Client: The target is a putative quinol monooxygenase from Vitreimonas, and the binder is a nanobody. Numbering runs sequentially along each chain, not by an antibody scheme.

Target sequence: MVWEVLREPHPSKSAHSAAVCLVVRAEARNGAEERVGKLLREFAYQVRNDELGCDSYVVTRLMGADGHFAAHARFVDFTAFRAHGETEHLESLLDRLTPLLASPFSMEIYFEL

Starting nanobody: QVQLVESGGGLVQAGGSLRLSCAASGSTFSILYMGWYRQAPGKQRDFLAVITADGNPSYADSVKGRFTISRDNAKNTAYLQMNSLKVEDTAVYYCAALDERSPSTKYWGQGTQVTVSS

Predicted structure:
């Protein structure tokens, strides 16, 4: 799913030059809440320090629900967002995170207006 | 292999300005995204600014309005103009580059010290 979105042909040139905002939601399996949180915090740090095209990556926990997380990210353009999808650290995160989730994570991708 | 060399760091009074330069070699400069990070003692490295190969800049909130990133493709150089400097801007400043052909690979400079005195 995520990789298919990242591999699709680019939208129009004007949309291609716009910043890309990402909202990700993840629900940890019962008992995995702290492990998921740790992985997501470490990943956010990696993205902010290793991906020049990412200018913001913030991980949050739902108020009142310890096992529900969201990430909010901004990439400077679609090229930077596609680069994010091709990183080894994203692949590593997905391998380590997937067994800890109660359901597949959700991802919404927006062009900044 | 891209090689990056920063220059322009030094000692400056609070309220002052500095311009950092980052000279790039070893790749076609016009396809590089160029950026700046900084790291203060005992702190994690912080993103500051990036300019795309097309010349579109973006900034961390902490430096918007005070710092300006730019590029001169004829000189294979990116710049960080830092105005209204504060003591909290004291750090080692690093240039970074991303080649849009291989965007998972990032290159770093050696760093240049900026010290802001009160």
């Amino acid at each position: 799913m995520v990789w298919e979105v990242l591999r699709e042909p680019h939208p129009s040139k004007s949309a291609h030059s716009a910043a890309v905002c990402l909202v990700v939601r993840a629900e940890a399996r019962n008992g995995a809440e702290e492990r998921v949180g740790k992985l997501l915090r470490e990943f956010a740090y990696q993205v902010r320090n290793d991906e020049l095209g990412c200018d913001s990556y913030v991980v949050t926990r739902l108020m009142g629900a310890d096992g529900h997380f969201a990430a909010h990210a901004r990439f400077v353009d679609f090229t930077a967002f596609r680069a994010h999808g091709e990183t080894e650290h994203l692949e590593s995160l997905l391998d380590r995170l997937t067994p800890l989730l109660a359901s597949p994570f959700s991802m919404e991708i927006y062009f900044e207006l | 292999q891209v090689q990056l060399v920063e220059s322009g760091g030094g000692l400056v009074q609070a309220g002052g300005s500095l311009r950092l330069s980052c000279a790039a070699s070893g790749s076609t400069f016009s396809i590089l995204y160029m950026g700046w990070y900084r790291q203060a003692p005992g702190k994690q490295r912080d993103f500051l600014a990036v300019i795309t190969a097309d010349g579109n800049p973006s900034y961390a909130d902490s430096v918007k309005g005070r710092f300006t990133i730019s590029r001169d493709n004829a000189k294979n150089t990116a710049y960080l103009q830092m105005n209204s400097l504060k003591v909290e801007d004291t750090a080692v400043y690093y240039c970074a580059a991303l080649d849009e052909r291989s965007p998972s690979t990032k290159y770093w400079g050696q760093g240049t010290q900026v010290t802001v005195s009160s």

How does this design sit on the target?

Consultant: Its CDR loops and part of its framework lie over a mostly nonpolar patch. Y33 and T52 rest against the target's V76, Y33 also hydrogen-bonds to the target's D77, and V50, Y37 and L98 meet the target's L52. At the edges, S58 hydrogen-bonds to the target's D55 and R74, while K106 forms a salt bridge with the target's D50. P103 sits on the target's A83. The structures and the effects on binding discussed here are all computed predictions, not measurements, and no experiment has tested them.

Client: The starting design is the template. Take S102R, in CDR3. What does S102 touch?

Consultant: Nothing on the target consistently. The variant is expected to be a weaker binder, so the template stays. R102 finds no steady partner either, so the contacts don't explain the drop.

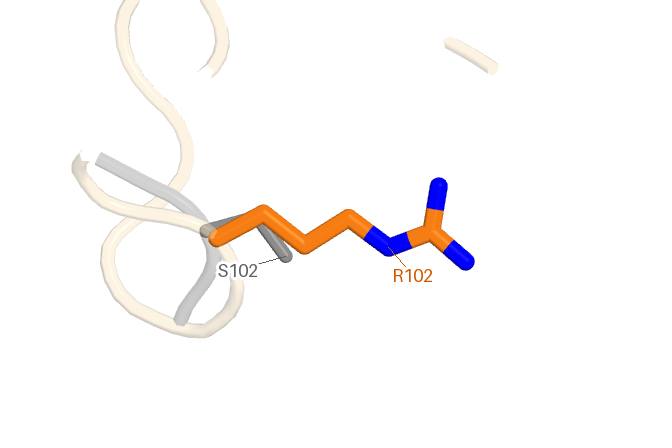
Close-up of S102R, old side chain gray and new one orange; target residues are blue in these views, but none is close enough to be drawn here. Each close-up shows one of several predicted models, with close polar atoms joined by dashes; the discussion ignores those that don't recur across predictions.

Client: Next, V50N. V50 is in CDR2, against the target's L52.

Consultant: This one is expected to be a much weaker binder, and the template is kept. The model no longer places the nanobody reliably. A likely reason is polarity: asparagine is a poor match for a leucine.

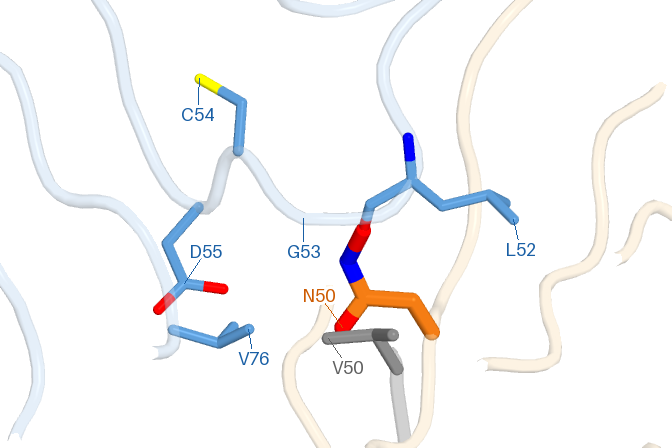
Close-up of V50N, with the target's L52, G53, C54, D55 and V76.

Client: And V50G, which removes the side chain that meets the target's L52?

Consultant: Again the prediction is a much weaker binder with no dependable placement, and the template is unchanged. Glycine has no side chain to offer the target's leucine, which probably matters here.

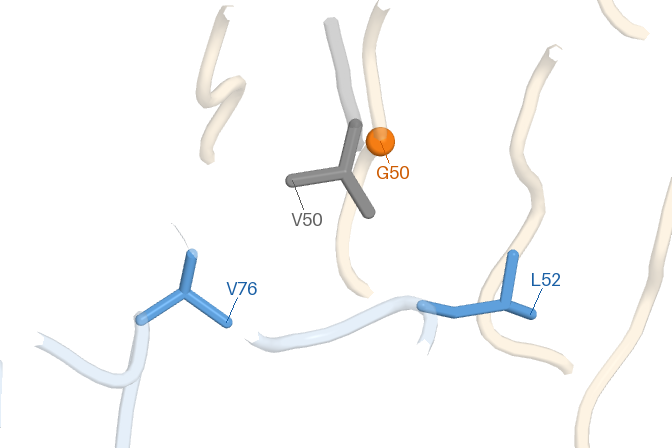
Close-up of V50G, with the target's L52 and V76.

Client: Now a pair: V50L with S58A. V50 touches the target's L52, and S58, also in CDR2, hydrogen-bonds to the target's D55 and R74.

Consultant: Together they are expected to give a weaker binder, though not drastically so. The template stands. L50 now rests on the target's V76 instead of L52, and A58 makes only glancing contact with V76. Y37 gains hydrogen bonds to the backbone of the target's E51 and L52, but F47 loses D55 and T52 loses V76. Alanine cannot replace the serine's side-chain hydrogen bonds, which may contribute, but the pair doesn't show which change costs more.

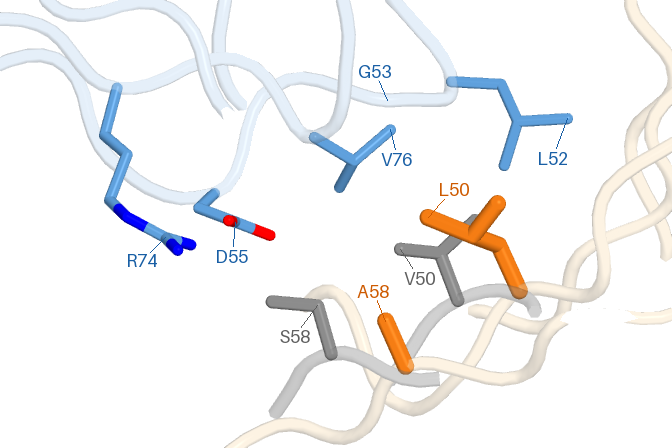
Close-up of V50L and S58A, with the target's L52, G53, D55, R74 and V76.

Client: V50H, then, at the same contact with the target's L52?

Consultant: A much weaker binder is expected, without a trustworthy pose, so the template remains. Histidine is larger and more polar than valine, and either trait could be unwelcome beside that leucine.

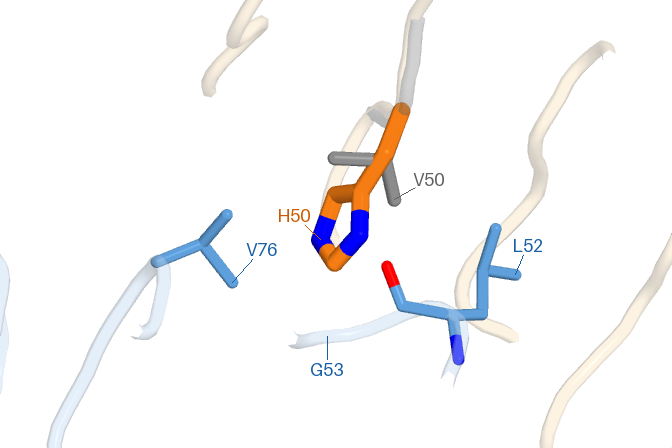
Close-up of V50H, the variant laid onto the earlier design's pose, with the target's L52, G53 and V76.

Client: Two CDR3 changes together: L98T and K106N. L98 touches the target's L52. K106 has its salt bridge with the target's D50 and hydrogen bonds to the backbone of N49 and D50.

Consultant: The variant is expected to be a stronger binder, and it becomes the new template. T98 still meets the target's L52. N106 gives up the salt bridge but stays against D50, bonds to the backbone of the target's N49 and L52, and pairs backbone to backbone with D50. P103 also reaches the target's E86. Asparagine's small polar side chain seems able to serve this edge without a charge, but the gain belongs to the pair.

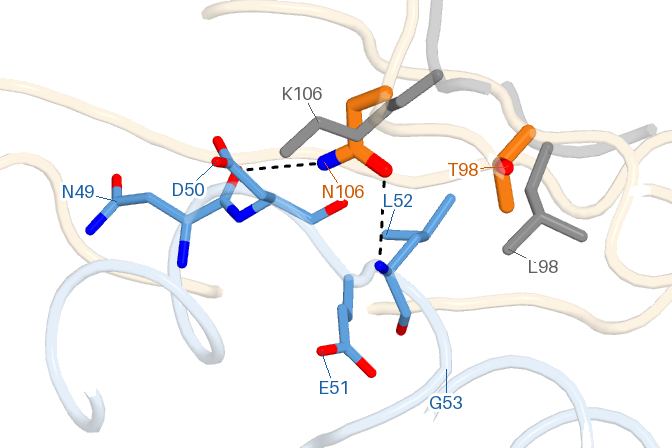
Close-up of K106N and L98T, with the target's N49, D50, E51, L52 and G53.

Client: On that template, V50W with E100D. V50 is still on the target's L52, while E100, in CDR3, hydrogen-bonds to the backbone of the target's G53 and touches A80.

Consultant: The pair is predicted to be a much weaker binder, and the model loses confidence in where it sits. The template is not replaced. Tryptophan is far bulkier than valine and may not fit, but the shortened acid at 100 could share the blame.

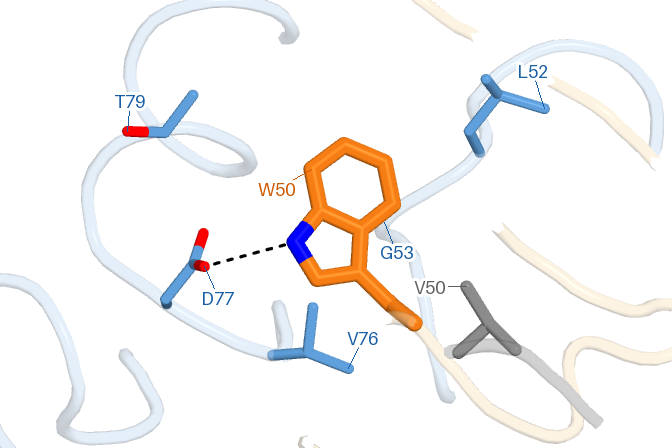
Close-up of V50W, with the target's L52, G53, V76, D77 and T79.

Client: S58D with P103K? S58 hydrogen-bonds to the target's D55 and R74, and P103 touches the target's E86.

Consultant: This variant is expected to be a much weaker binder, so the template holds. The nanobody shifts to a different pose, where D58 forms salt bridges with the target's R35 and R96, and K103 lies against the target's T98 and P104. One plausible factor is charge: an aspartate would be repelled by the target's D55 at the original site.

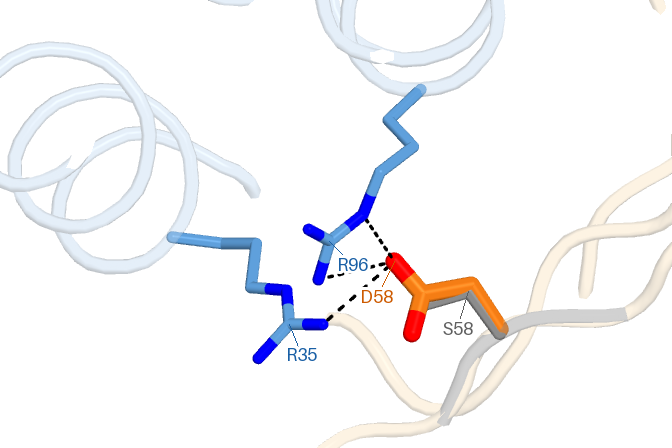
Close-up of S58D, the old binder laid onto the new pose, with the target's R35 and R96.

Client: Y33R with T98L. Y33, in CDR1, covers the target's V76 and D77 and hydrogen-bonds to D77. T98 touches the target's L52.

Consultant: Much weaker binding is expected, with no reliable placement, and the template is retained. Arginine could in principle attract the target's D77, but it lacks tyrosine's aromatic ring for V76. The two changes can't be separated.

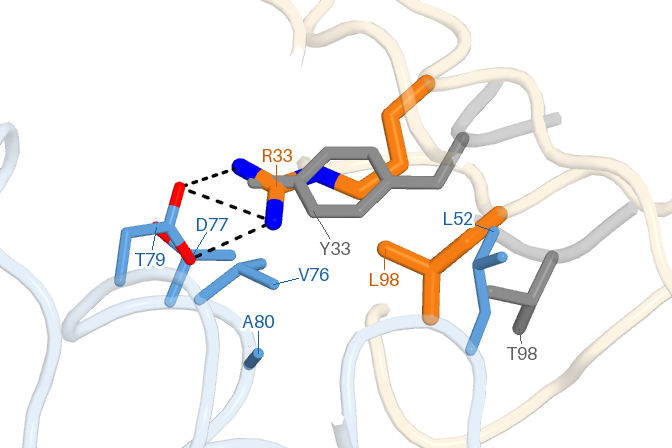
Close-up of Y33R and T98L, with the target's L52, V76, D77, T79 and A80.

Client: A53L, in CDR2. Does A53 touch the target?

Consultant: Not steadily. Even so, the variant is expected to be a stronger binder, and it takes over as the template. L53 makes no steady contact itself. Y33 adds the target's L52 and G53 and a hydrogen bond to the backbone of A80, while S58 loses R74, T98 loses L52 and P103 loses E86. This is a single change, so the predicted gain is its own, but how it arises is unclear.

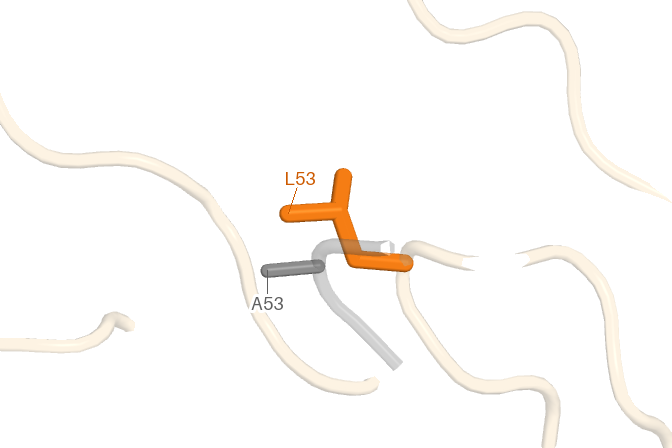
Close-up of A53L; no target residue is close enough to be drawn.

Client: With L53 in the template, consider L32T and G35I, both in CDR1. L32 grazes the target's T79, and G35 grazes L52.

Consultant: The pair is expected to be a much weaker binder, and its pose can't be trusted. The template stays. Isoleucine puts bulk where glycine has none, a possible cause, though L32T may also contribute.

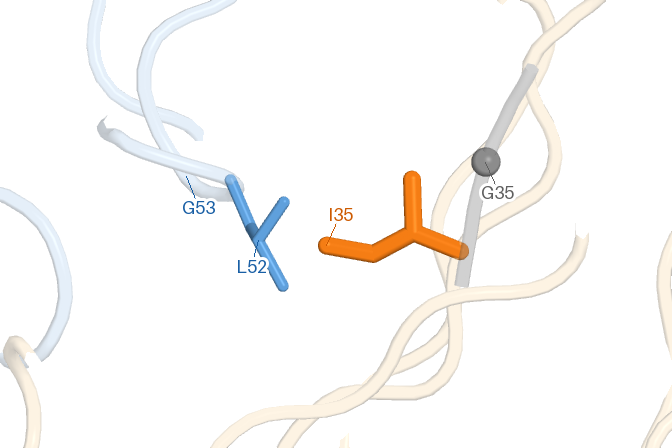
Close-up of G35I, with the target's L52 and G53.

Client: A96R with P103Y, both in CDR3? A96 only grazes the target's L52, and P103 now rests on the target's T79 and A83.

Consultant: Predicted binding is much weaker, and the template is kept. Oddly, R96 gains contacts: it touches the target's D50 and L52 and hydrogen-bonds to the backbone of N49 and D50. Y103 keeps A83 but loses T79, and Y37, R45 and S104 each lose a contact. Two larger side chains may be disturbing their neighbors, but the contacts alone don't account for so large a drop.

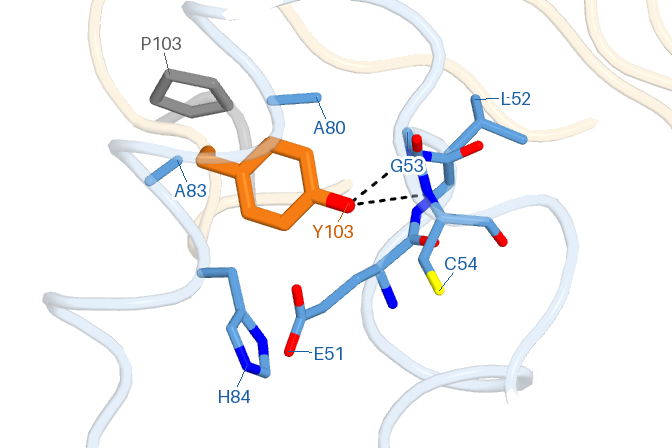
Close-up of P103Y, with the target's E51, L52, G53, C54, A80, A83 and H84.

Client: L32I with Y33W. L32 grazes the target's T79, while Y33 covers L52, G53, V76, D77 and A80, with hydrogen bonds to D77 and to the backbone of A80.

Consultant: It is expected to be a weaker binder, so the template doesn't change. W33 keeps those neighbors, adds the target's T79 and still bonds to D77, but loses the bond to A80's backbone. R45 gains a salt bridge with the target's D50, and N106 loses its bond to N49's backbone. Losing tyrosine's hydroxyl may matter, though most contacts survive and the cause remains uncertain.

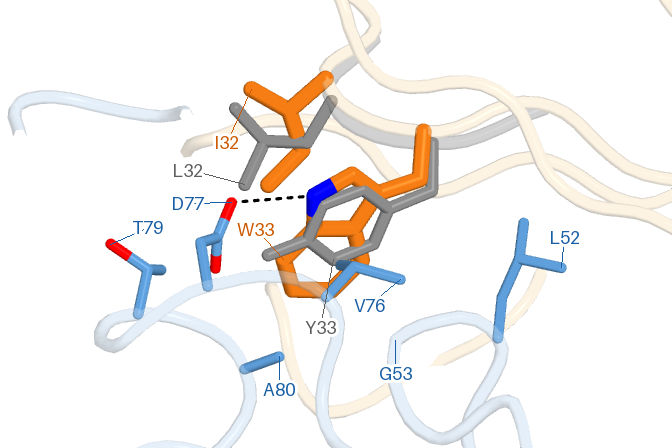
Close-up of Y33W and L32I, with the target's L52, G53, V76, D77, T79 and A80.

Client: What about G35E alone, where glycine grazes the target's L52?

Consultant: A much weaker binder is expected, and the model offers no convincing pose. The template remains. Glutamate brings both bulk and charge to a spot beside a leucine, and either could be the problem.

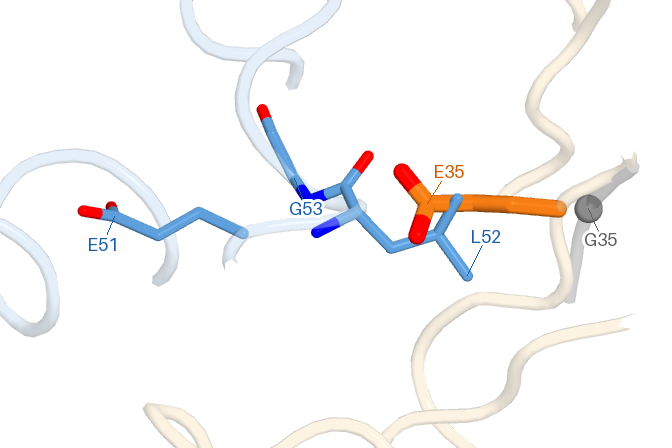
Close-up of G35E, the variant laid onto the earlier design's pose, with the target's E51, L52 and G53.

Client: G35R with S104L? G35 grazes the target's L52, and S104, in CDR3, rests on the target's A83.

Consultant: This too is predicted to bind much more weakly, with no settled placement, and the template carries on. Arginine at 35 is again large and charged, which may be enough, but S104L isn't tested separately.

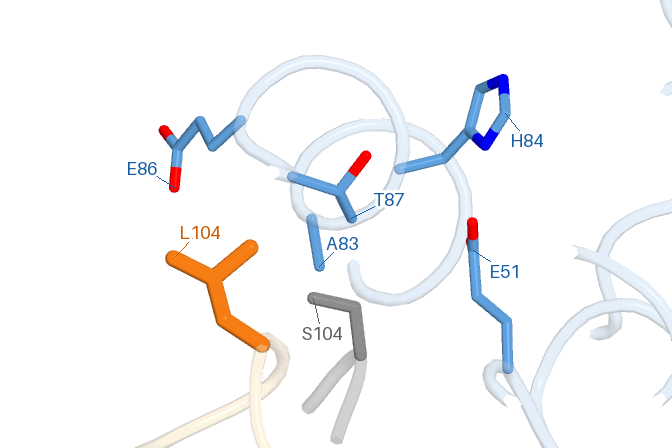
Close-up of S104L, the variant laid onto the earlier design's pose, with the target's E51, A83, H84, E86 and T87.

Client: N106Q. N106 touches the target's D50 and hydrogen-bonds to the backbone of N49, D50 and L52.

Consultant: The variant is expected to be about as strong a binder as the template, which therefore stays. Q106 keeps D50 and the bond to L52's backbone but drops those to N49 and D50. R45 gains a salt bridge with the target's D50, while P103 loses A83. Glutamine carries the same amide group, which probably helps it stand in.

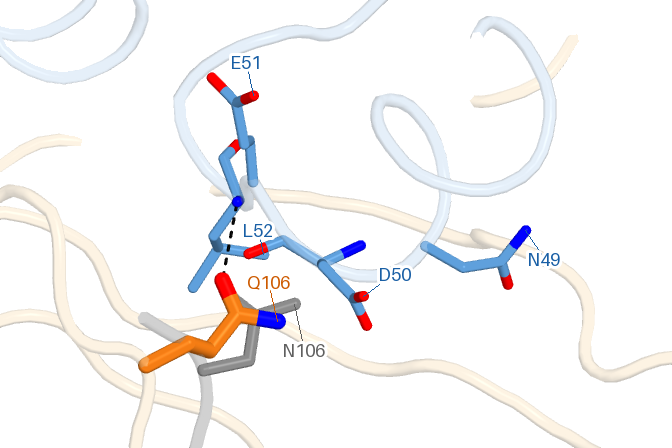
Close-up of N106Q, with the target's N49, D50, E51 and L52.

Client: S104Y with N106F, then. S104 is on the target's A83, and N106 still has its place against D50 and its hydrogen bonds to the target's backbone.

Consultant: Together they are expected to make a weaker binder, and the template is kept. F106 touches the target's D50, E51 and L52 but cannot make the side-chain hydrogen bonds. Y104 only skims E86, away from A83. The lost polarity at 106 is a plausible factor, with Y104 a possible second one.

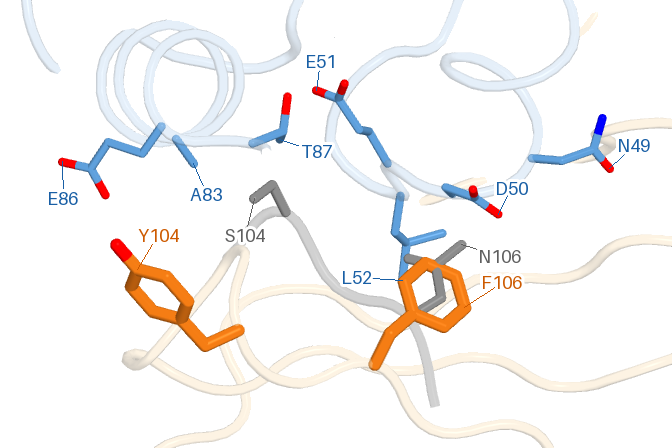
Close-up of N106F and S104Y, with the target's N49, D50, E51, L52, A83, E86 and T87.

Client: S102R again, now with S104A. S102 has no steady contact, and S104 is on the target's A83.

Consultant: This variant is expected to be a stronger binder and becomes the template. A104 keeps A83 and adds the target's E51. F47 gains L52, and N106 regains its backbone pairing with D50. R102 still touches nothing steadily. A small nonpolar residue suits a neighboring alanine, but the gain can't be assigned to S104A alone.

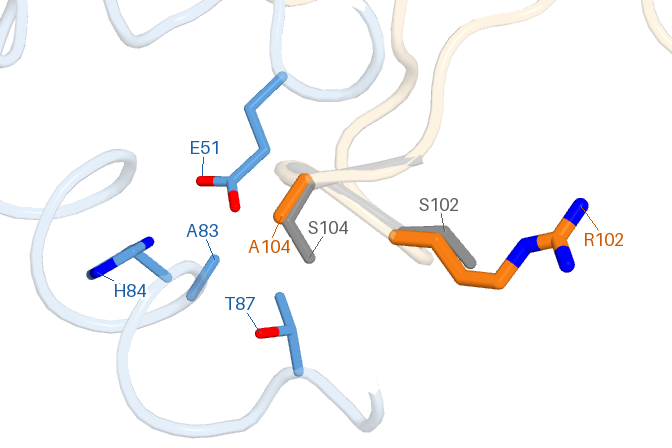
Close-up of S104A and S102R, with the target's E51, A83, H84 and T87.

Client: L32T with T52F. L32 grazes the target's T79, and T52, in CDR2, rests on V76.

Consultant: A much weaker binder is expected, with no clear pose, and the template stays. Phenylalanine is much larger than threonine and may not fit beside V76, though L32T is a second suspect.

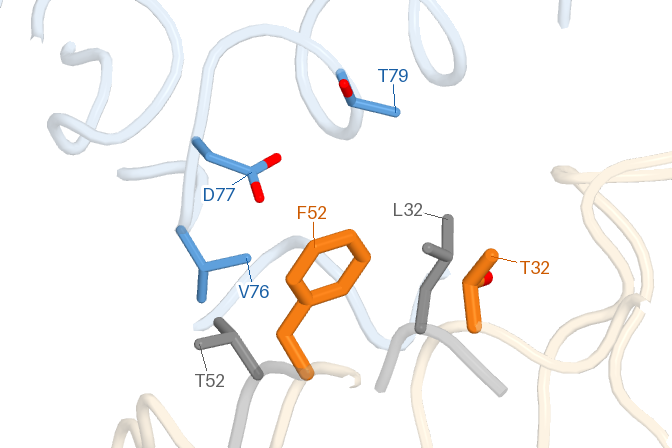
Close-up of T52F and L32T, with the target's V76, D77 and T79.

Client: Which design stands at the end?

Consultant: The template from S102R with S104A, which also carries L98T, K106N and A53L. It is expected to be a much stronger binder than the starting design, and its modeled interface is confident.

Final nanobody: QVQLVESGGGLVQAGGSLRLSCAASGSTFSILYMGWYRQAPGKQRDFLAVITLDGNPSYADSVKGRFTISRDNAKNTAYLQMNSLKVEDTAVYYCAATDERRPATNYWGQGTQVTVSS

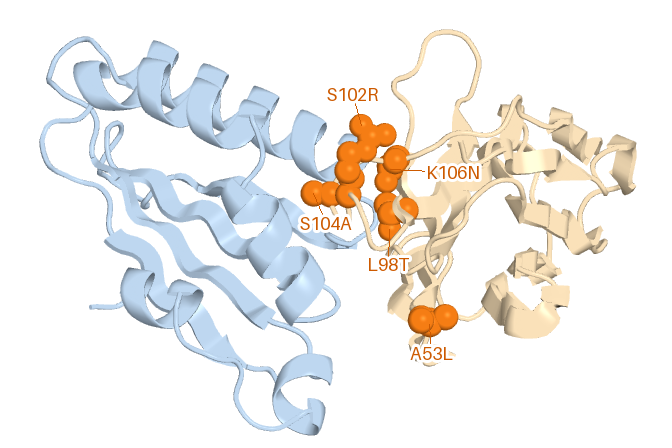
The whole final complex, target pale blue and binder pale orange, with the side chains that differ from the start as orange spheres.

Client: So what does this target want from a binder?

Consultant: The predictions favor a compact nonpolar center with polar contacts around it. At 50, facing the target's L52, they favor valine: asparagine, glycine and histidine each fare much worse alone, while leucine and tryptophan fall short only in pairs. At 33 they favor tyrosine, an aromatic that also hydrogen-bonds to the target's D77, though its replacements were never tried alone. Position 35 should stay glycine; glutamate alone is costly, and isoleucine and arginine do badly in pairs.

Around that center, 106 suits a polar amide near the target's D50, with asparagine and glutamine about equal. Serine at 58 looks worth keeping for its bond to the target's D55, and small residues at 52 and 104 look safest beside V76 and A83, but all three rest on paired changes. Leucine at 53 helps without a clear reason. What to avoid is bulk, charge or lost side chains at the center, and trust in a new contact by itself: R96 gains several in a variant predicted to bind much more weakly.